Interviewer: What is the target, and where does the antibody sit on it?

Designer: It is a STAS/SEC14 domain-containing protein from Sphingobium. The antibody Fv covers a helix with exposed hydrophobic side chains, together with neighbouring loops that offer backbone hydrogen bonds and an arginine.

Interviewer: The target sequence is: MLLAEVRVAYDSDAAIVRCSLKGLLTPEVVEKYERSLQQEVALARQKSPRVRMLFDSGEGLVQPAEIVKRLREVGDRVRRPGDRLAVVAGSALLKMQAERTTDAQNDEQVFRSVADAEAWLKS

The starting heavy chain (HC) and light chain (LC) are: VH: EVQLQQSGPELVQPGASVKISCKTSGYDFEYYEMHWVKQSHGKSLEWIGGIIPQDGFTSYKQSFKDKATLTVDKSSSTAYMELNSLTSEDSAVYYCATNRFDYWGQGTLVTVSA VL: DILLTQSPAILSVSPGERVSFSCRASQSVNDDLHWFQQRINGSPRLLIEYADNLQSGIPSRFSGSGSGTDFTLTINSVESEDIADYYCQQDMSDTITFGSGTKLEIK

Predicted structure:
Amino acid sequence: MLLAEVRVAYDSDAAIVRCSLKGLLTPEVVEKYERSLQQEVALARQKSPRVRMLFDSGEGLVQPAEIVKRLREVGDRVRRPGDRLAVVAGSALLKMQAERTTDAQNDEQVFRSVADAEAWLKS
Amino acid sequence: EVQLQQSGPELVQPGASVKISCKTSGYDFEYYEMHWVKQSHGKSLEWIGGIIPQDGFTSYKQSFKDKATLTVDKSSSTAYMELNSLTSEDSAVYYCATNRFDYWGQGTLVTVSA
Amino acid sequence: DILLTQSPAILSVSPGERVSFSCRASQSVNDDLHWFQQRINGSPRLLIEYADNLQSGIPSRFSGSGSGTDFTLTINSVESEDIADYYCQQDMSDTITFGSGTKLEIK
């Protein structure tokens, strides 16, 4: 079994904070993710007050409901009005599930591909 | 070892309903999608819909929204598909399959008598 | 819905020959295109995931290629056990679709 992790890095060339996950996450991994995300978002805000974030869900594992709730809470604590979040879903079914709960007022959308997500973030 | 064991063949009359089971073992049922696929004789595979066992979220191909109902029983690691108002056009083999279609049930033949 | 068109409908070849199966999508599916084998009276079997990732337990004579709208499944040297129907499938759109299939016959 691969260890669970979330990677976060500010891509200065694209001006996008990139997040990707691996495995079934735990509360401990989500706490590490929040700290890393805060650091990378702070770097991004040095360049622009409006931050573009891309979260790649990887291979489409269904995360536990408590983990999903924690991830949303992290996003709410980090994002500011005008920030954008693109989520790349690992399956069509997961995309449709996620779309039921996305909030357009928070500038959040779900995609099946990184290319489509990046295009939206830059538009 | 991942296994998907489907319920046996059904011979039913028009207008009846049938409920097909897909009992799973060898993986954590709650965290993987389950899909259902129809194959009519001599025809290609047709996706019916999928369900996420964790919270019961479902999505269906439009043509099956009034025909099929997908459910799960997490305690028995079993997925179900109910087909209602059966007609001869519903006669087919029906498969359950995991989220990446990497594991399939053996298929359940449904025959609707004319 | 994304239409997957497979050609030809039937391939008839001799043992040991190299064969290729074509799948064309009506719009881009990036690399979200998968290949299945179905022998007579059998369930579909995943061969290739994401255009070119060979599944564990599948013989290395099988390979996949392509992206966007044009995809190919290849059997480098056909064996008698390869007699089957072959399907492509996409999971890019909200409605999952399968191709019409190509039947492989051995002369």
């Amino acid at each position: 079994m691969l260890l669970a992790e979330v990677r976060v890095a500010y891509d200065s060339d694209a001006a996008i904070v990139r997040c990707s996950l691996k495995g079934l996450l735990t509360p401990e991994v989500v706490e590490k993710y929040e700290r890393s995300l805060q650091q990378e978002v702070a770097l991004a805000r040095q360049k622009s007050p409006r931050v573009r974030m891309l979260f790649d869900s990887g291979e489409g594992l269904v995360q536990p409901a408590e983990i999903v709730k924690r991830l949303r809470e992290v996003g709410d604590r980090v994002r500011r009005p005008g920030d954008r979040l693109a989520v790349v879903a690992g399956s069509a079914l997961l995309k449709m599930q996620a779309e039921r709960t996305t909030d357009a007022q928070n500038d959040e959308q779900v995609f099946r591909s990184v290319a489509d997500a990046e295009a939206w973030l830059k538009s | 070892e991942v296994q998907l064991q489907q319920s046996g063949p059904e011979l039913v009359q028009p207008g009846a309903s049938v409920k097909i089971s897909c009992k799973t073992s060898g993986y954590d049922f709650e965290y993987y999608e389950m899909h259902w696929v129809k194959q009519s004789h001599g025809k290609s595979l047709e996706w019916i819909g999928g369900i996420i066992p964790q919270d019961g979220f479902t999505s269906y191909k439009q043509s099956f929204k009034d025909k099929a109902t997908l459910t799960v029983d997490k305690s028995s690691s079993t997925a179900y598909m109910e087909l209602n108002s059966l007609t001869s056009e519903d006669s087919a083999v029906y498969y359950c399959a995991t989220n990446r279609f990497d594991y399939w049930g053996q298929g359940t033949l449904v025959t609707v008598s004319a | 819905d994304i239409l997957l068109t497979q050609s030809p409908a039937i391939l008839s070849v001799s043992p040991g020959e190299r064969v290729s199966f074509s799948c064309r999508a009506s719009q881009s599916v990036n690399d979200d295109l998968h290949w299945f084998q179905q022998r007579i009276n059998g369930s579909p079997r995943l061969l290739i995931e994401y255009a070119d990732n060979l599944q564990s337990g599948i013989p290395s004579r099988f390979s996949g290629s392509g992206s966007g709208t044009d995809f190919t499944l290849t059997i480098n040297s056909v064996e008698s056990e390869d007699i089957a129907d072959y399907y492509c499938q996409q999971d890019m759109s909200d409605t999952i679709t399968f191709g019409s299939g190509t039947k492989l016959e051995i002369k």

How should I read the results?

Designer: Every structure here is modelled, and each effect on binding is a computational judgement of the predicted interface, not a measurement. Numbering is sequential along each chain. Antibody residues carry HC or LC, and the rest belong to the target. Each mutant is built on and compared with the template, the best design so far.

Interviewer: What happens with HC D55L/LC S93A?

Designer: HC D55 hydrogen-bonds to Q97, and LC S93 grazes A92. This mutant underperforms in silico. The leucine lies against V62 and Q97 but cannot form the hydrogen bond, while the alanine makes only faint contact. Losing that bond may be the cost, though the two mutations are not separated.

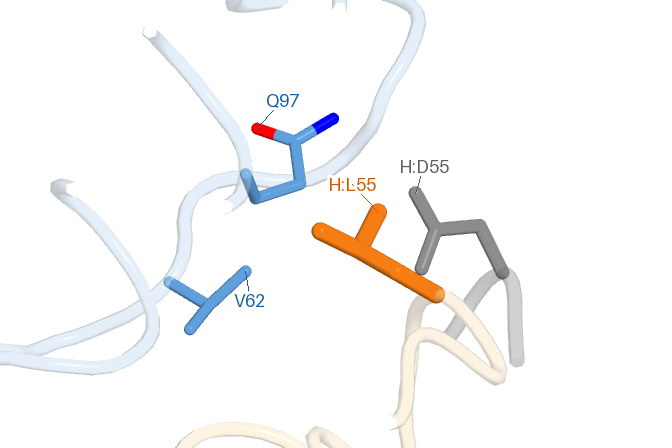
HC D55L beside target V62 and Q97, with the old side chain gray, the new one orange and target residues blue. The close-ups each come from a single predicted structure, whose polar contacts are dashed; the description keeps to bonds found in a majority of the models.

Interviewer: And HC Y32R/LC D32T?

Designer: HC Y32 rests on L61, and LC D32 forms a salt bridge with R112. Predicted binding is stronger, so this becomes the template. The arginine still rests on L61, the threonine sits against R112, and HC N99 gains a hydrogen bond to the G60 backbone. The loops may settle better, but neither mutation can take the credit alone.

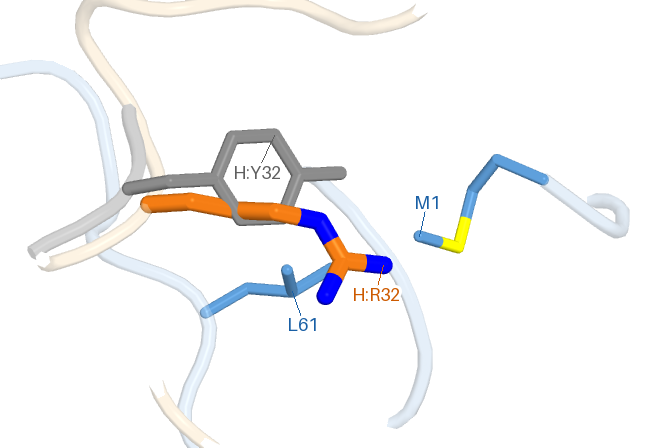
HC Y32R with target M1 and L61.

Interviewer: How about HC H35T/LC T32N?

Designer: HC H35 contacts L93, and LC T32 contacts R112. The pair is predicted to impair binding. HC T35 has no stable target contact. LC N32 hydrogen-bonds to the R112 backbone, but LC Y50 and LC M92 stop packing against that arginine. The new bond probably fails to repay the lost packing.

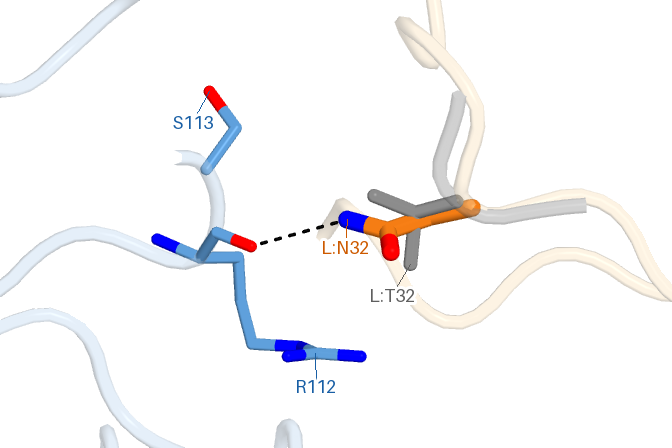
LC T32N with target R112 and S113.

Interviewer: What does HC F57S do?

Designer: HC F57, in CDR-H2, lies across L93, M96, Q97 and R100 on the helix. Predicted binding is far weaker. Serine only brushes Q97 and R100, and HC Q54 loses its bond to the A65 backbone. The ring apparently covers a stretch of helix that a small polar side chain cannot.

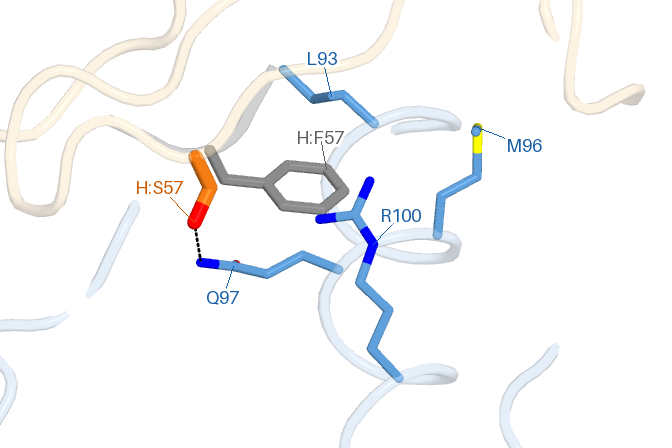
HC F57S with target L93, M96, Q97 and R100.

Interviewer: What about HC D55S/LC M92Y?

Designer: HC D55 bonds to Q97, and LC M92, in CDR-L3, leans on R112. The mutant outperforms the template in silico and replaces it. Serine keeps the Q97 bond without a charge, while tyrosine contacts R112 and D116 and hydrogen-bonds to the latter. The broader contact plausibly helps, although the serine may contribute too.

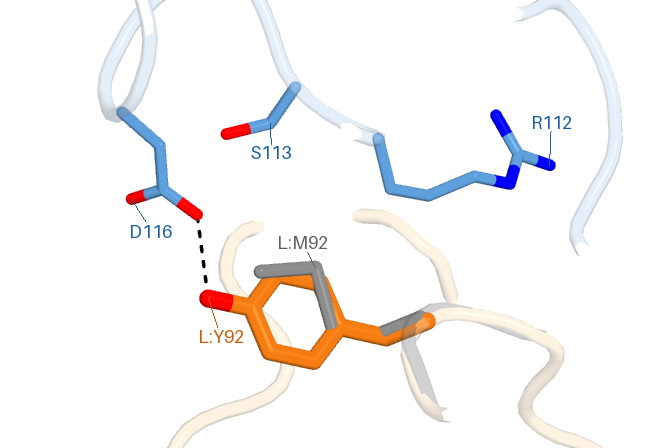
LC M92Y with target R112, S113 and D116.

Interviewer: How does HC E33F fare?

Designer: HC E33 hydrogen-bonds to S91 and touches L93. The mutation is predicted to impair binding. Phenylalanine contacts S91, L93 and L94, but the hydrogen bond goes, and HC Y31 and HC H35 lose packing. The ring may crowd its neighbours.

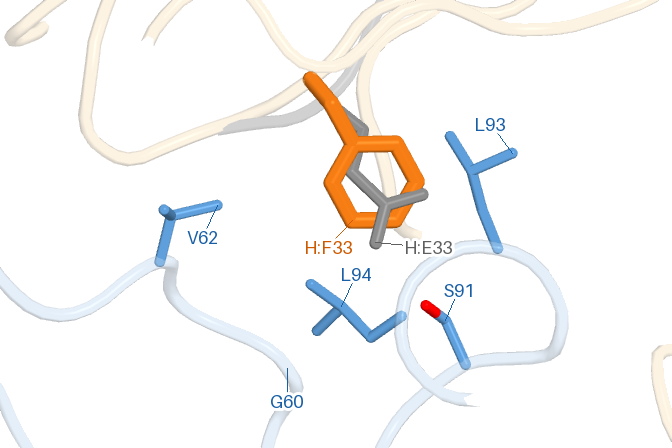
HC E33F with target G60, V62, S91, L93 and L94.

Interviewer: And HC H35I/N99A?

Designer: HC H35 sits against L93, and HC N99, in CDR-H3, bonds to the G60 backbone. Here predicted binding is weaker. Isoleucine finds no lasting contact, and alanine merely skims G60. Each mutation removes an interaction, so either could be responsible.

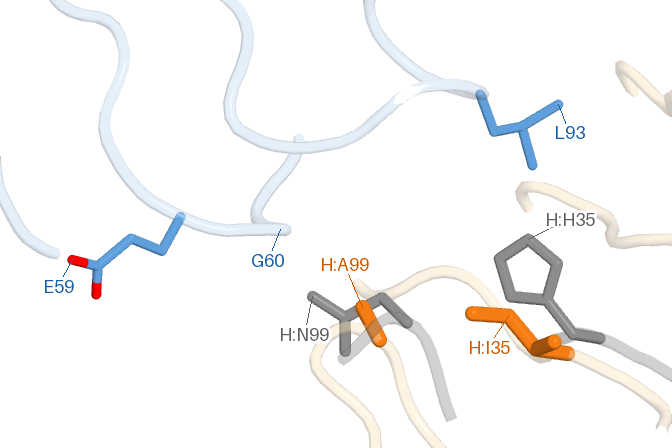
HC H35I/N99A with target E59, G60 and L93.

Interviewer: What comes of HC G50Y?

Designer: HC G50 only just reaches L93. The mutant underperforms by a wide margin in silico. Its placement on the target is too uncertain to read contacts from. Possibly there is no room for a ring here.

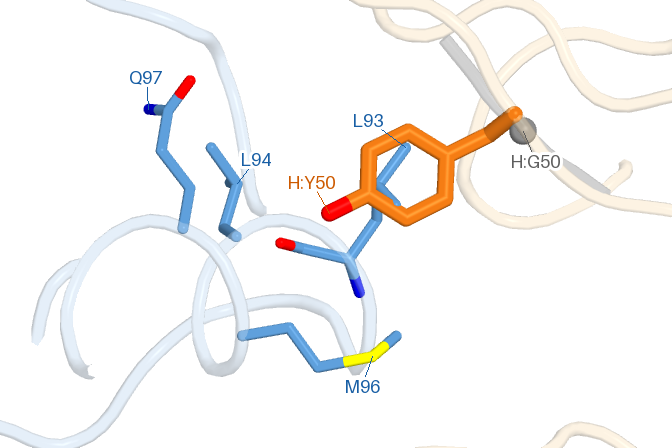
HC G50Y, laid onto the template's pose, with target L93, L94, M96 and Q97.

Interviewer: What about LC D91N?

Designer: LC D91 holds R112 through a salt bridge and a backbone hydrogen bond. The swap is predicted to impair binding. Asparagine keeps the backbone bond and makes a side-chain hydrogen bond, but the salt bridge goes, as does the packing of LC T32 and LC Y50 on R112. Since the shape hardly changes, the charge probably matters.

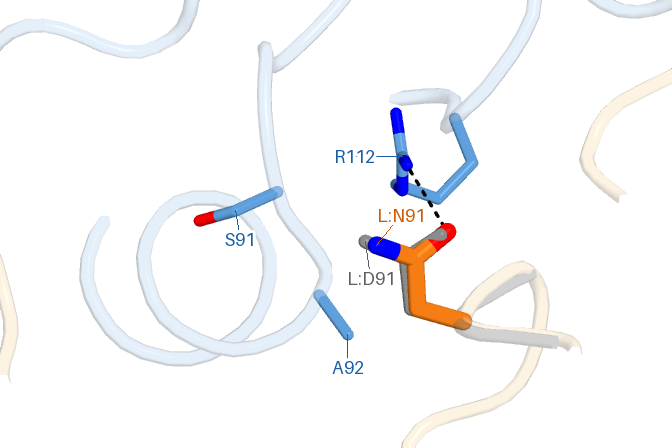
LC D91N with target S91, A92 and R112.

Interviewer: How does LC Y50H/Y92F compare?

Designer: LC Y50 lies against R112 and hydrogen-bonds to it. LC Y92 contacts R112 and bonds to D116. Predicted binding is about the same, and the template stays. Histidine makes no steady contact, and phenylalanine keeps only R112. The contacts don't explain why these losses cost so little.

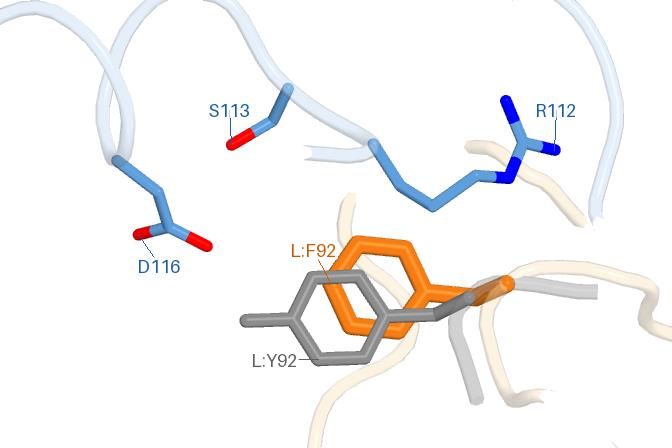
LC Y92F with target R112, S113 and D116.

Interviewer: And HC Q54I/LC D94M?

Designer: HC Q54 touches V62 and bonds to the Q63 backbone. LC D94 forms a salt bridge with K95 and touches M96, close to the like-charged E99. Together the mutations are predicted to impair binding severely. The new side chains keep only the packing on V62 and M96. Losing both polar interactions likely outweighs any relief of repulsion, though the share of each is unknown.

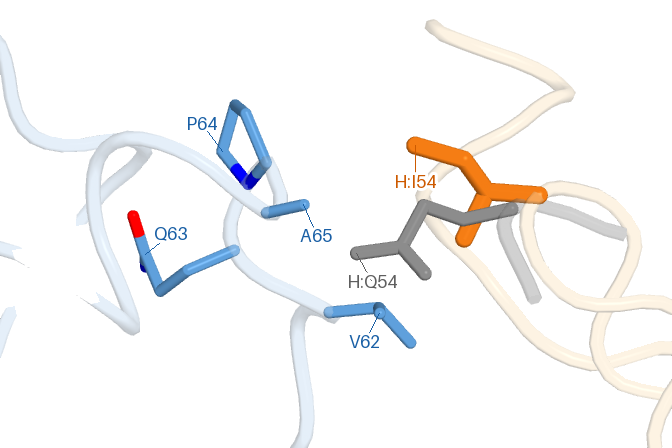
HC Q54I with target V62, Q63, P64 and A65.

Interviewer: What happens with HC G50F?

Designer: HC G50, again, is in faint contact with L93. Predicted binding is much weaker, and no reliable pose emerges. Phenylalanine behaves like tyrosine, which suggests that bulk is the problem, with or without a hydroxyl.

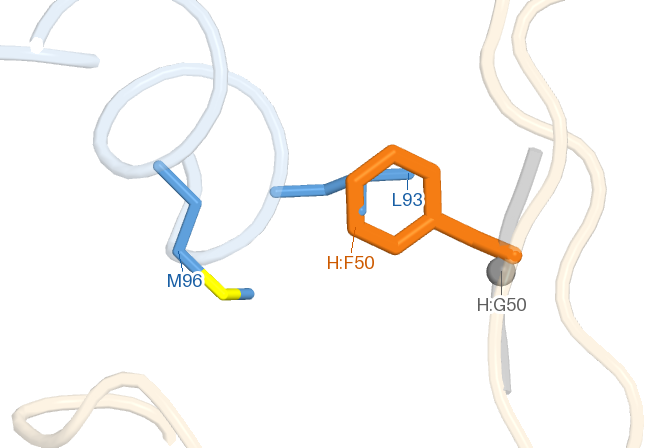
HC G50F, laid onto the template's pose, with target L93 and M96.

Interviewer: What does HC Q54Y do?

Designer: It replaces the glutamine that touches V62 and bonds to the Q63 backbone. In silico, it underperforms. Tyrosine spreads over V62, P64 and A65 and bonds to the A65 backbone instead, while HC Y31 loses contact with Q63. Glutamine may simply fit this loop's backbone better, despite covering less of it.

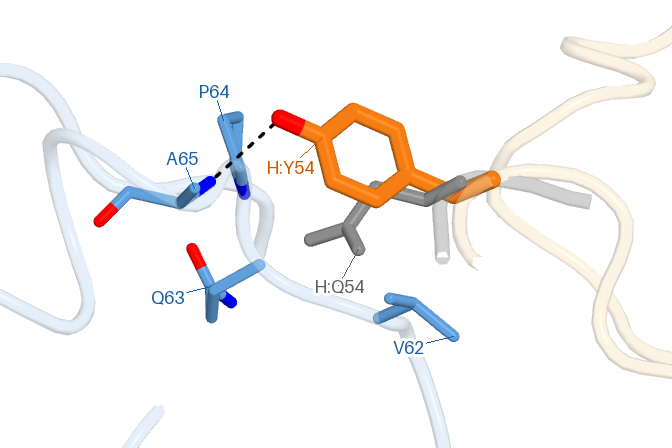
HC Q54Y with target V62, Q63, P64 and A65.

Interviewer: How about HC Y31W/LC Y92T?

Designer: HC Y31 contacts L24, V62, Q63 and P64, and its backbone bonds to that of V62. LC Y92 spans R112 and D116. The mutant falls far below the template in predicted binding. Tryptophan keeps the backbone bond but loses L24, and threonine scarcely reaches R112. HC Q54 and HC N99 also lose their bonds to the target backbone. Both sides of the interface seem disturbed, so neither mutation can be singled out.

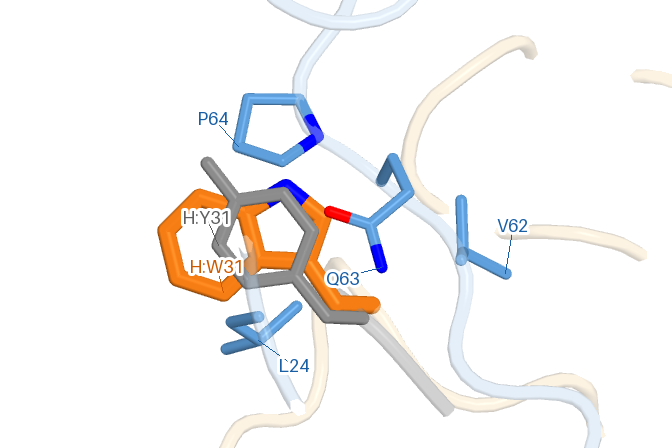
HC Y31W with target L24, V62, Q63 and P64.

Interviewer: And HC E33Y?

Designer: HC E33 has its bond to S91 and its contact with L93. Predicted binding is weaker. Tyrosine keeps both and adds V62 and L94, yet HC Y31 loses packing on V62 and Q63, just as with phenylalanine. Crowding or the lost charge would fit both rings, whereas a missing hydrogen bond would not.

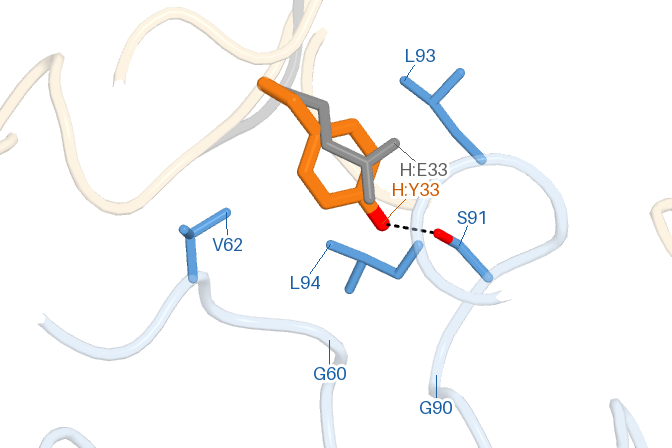
HC E33Y with target G60, V62, G90, S91, L93 and L94.

Interviewer: What about HC Y31N?

Designer: HC Y31, in CDR-H1, covers L24 and V62 through P64, with its backbone bond to V62. The mutation is predicted to improve binding and joins the template. Asparagine keeps the L24 contact and that bond, and its side chain adds a hydrogen bond to the V62 backbone. This polar match appears to be worth more than the ring's packing.

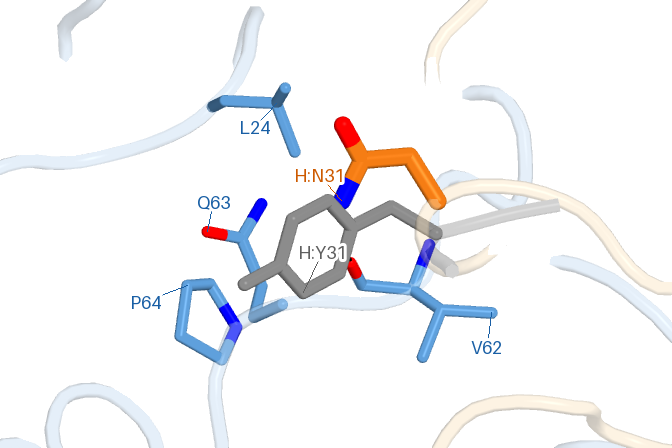
HC Y31N with target L24, V62, Q63 and P64.

Interviewer: Which design comes out best overall?

Designer: The one carrying HC Y31N/Y32R/D55S and LC D32T/M92Y. It far outperforms the starting design in silico, and its interface is predicted with confidence.

Its sequences are: VH: EVQLQQSGPELVQPGASVKISCKTSGYDFENREMHWVKQSHGKSLEWIGGIIPQSGFTSYKQSFKDKATLTVDKSSSTAYMELNSLTSEDSAVYYCATNRFDYWGQGTLVTVSA VL: DILLTQSPAILSVSPGERVSFSCRASQSVNDTLHWFQQRINGSPRLLIEYADNLQSGIPSRFSGSGSGTDFTLTINSVESEDIADYYCQQDYSDTITFGSGTKLEIK

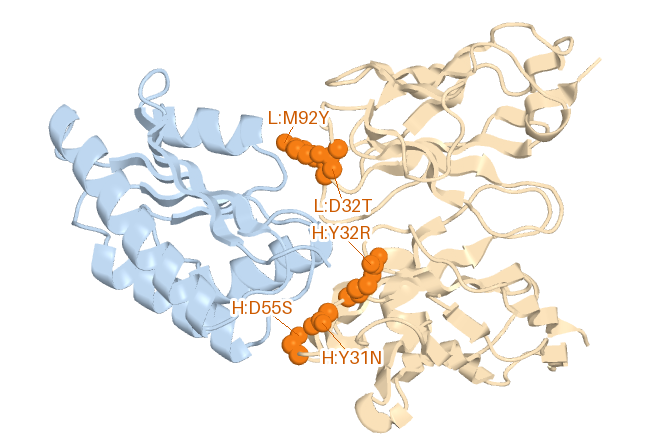
The whole final complex, with the target pale blue, the binder pale orange and the side chains that differ from the start as orange spheres.

Interviewer: So what does this target want from a binder?

Designer: On the helix, the predictions favor the broad ring of HC F57, glycine at HC 50 and glutamate at HC 33. Paired mutations suggest, less firmly, histidine at HC 35 against L93 and a small hydrogen-bonding residue at HC 55 facing Q97.

Along G60 to A65, they favor amide side chains that bond to the target's backbone: HC N31, HC Q54 and probably HC N99. Around R112, they favor the negative charge of LC D91, with more tentative support for threonine at LC 32 and an aromatic ring at LC 92. LC D94 may be worth keeping opposite K95.

They argue against rings at HC 50 or HC 33, shrinking HC F57 to serine, and neutralizing LC D91. Extra contact alone is a poor guide, since tyrosine at HC 33 or HC 54 touches more of the target and still weakens predicted binding.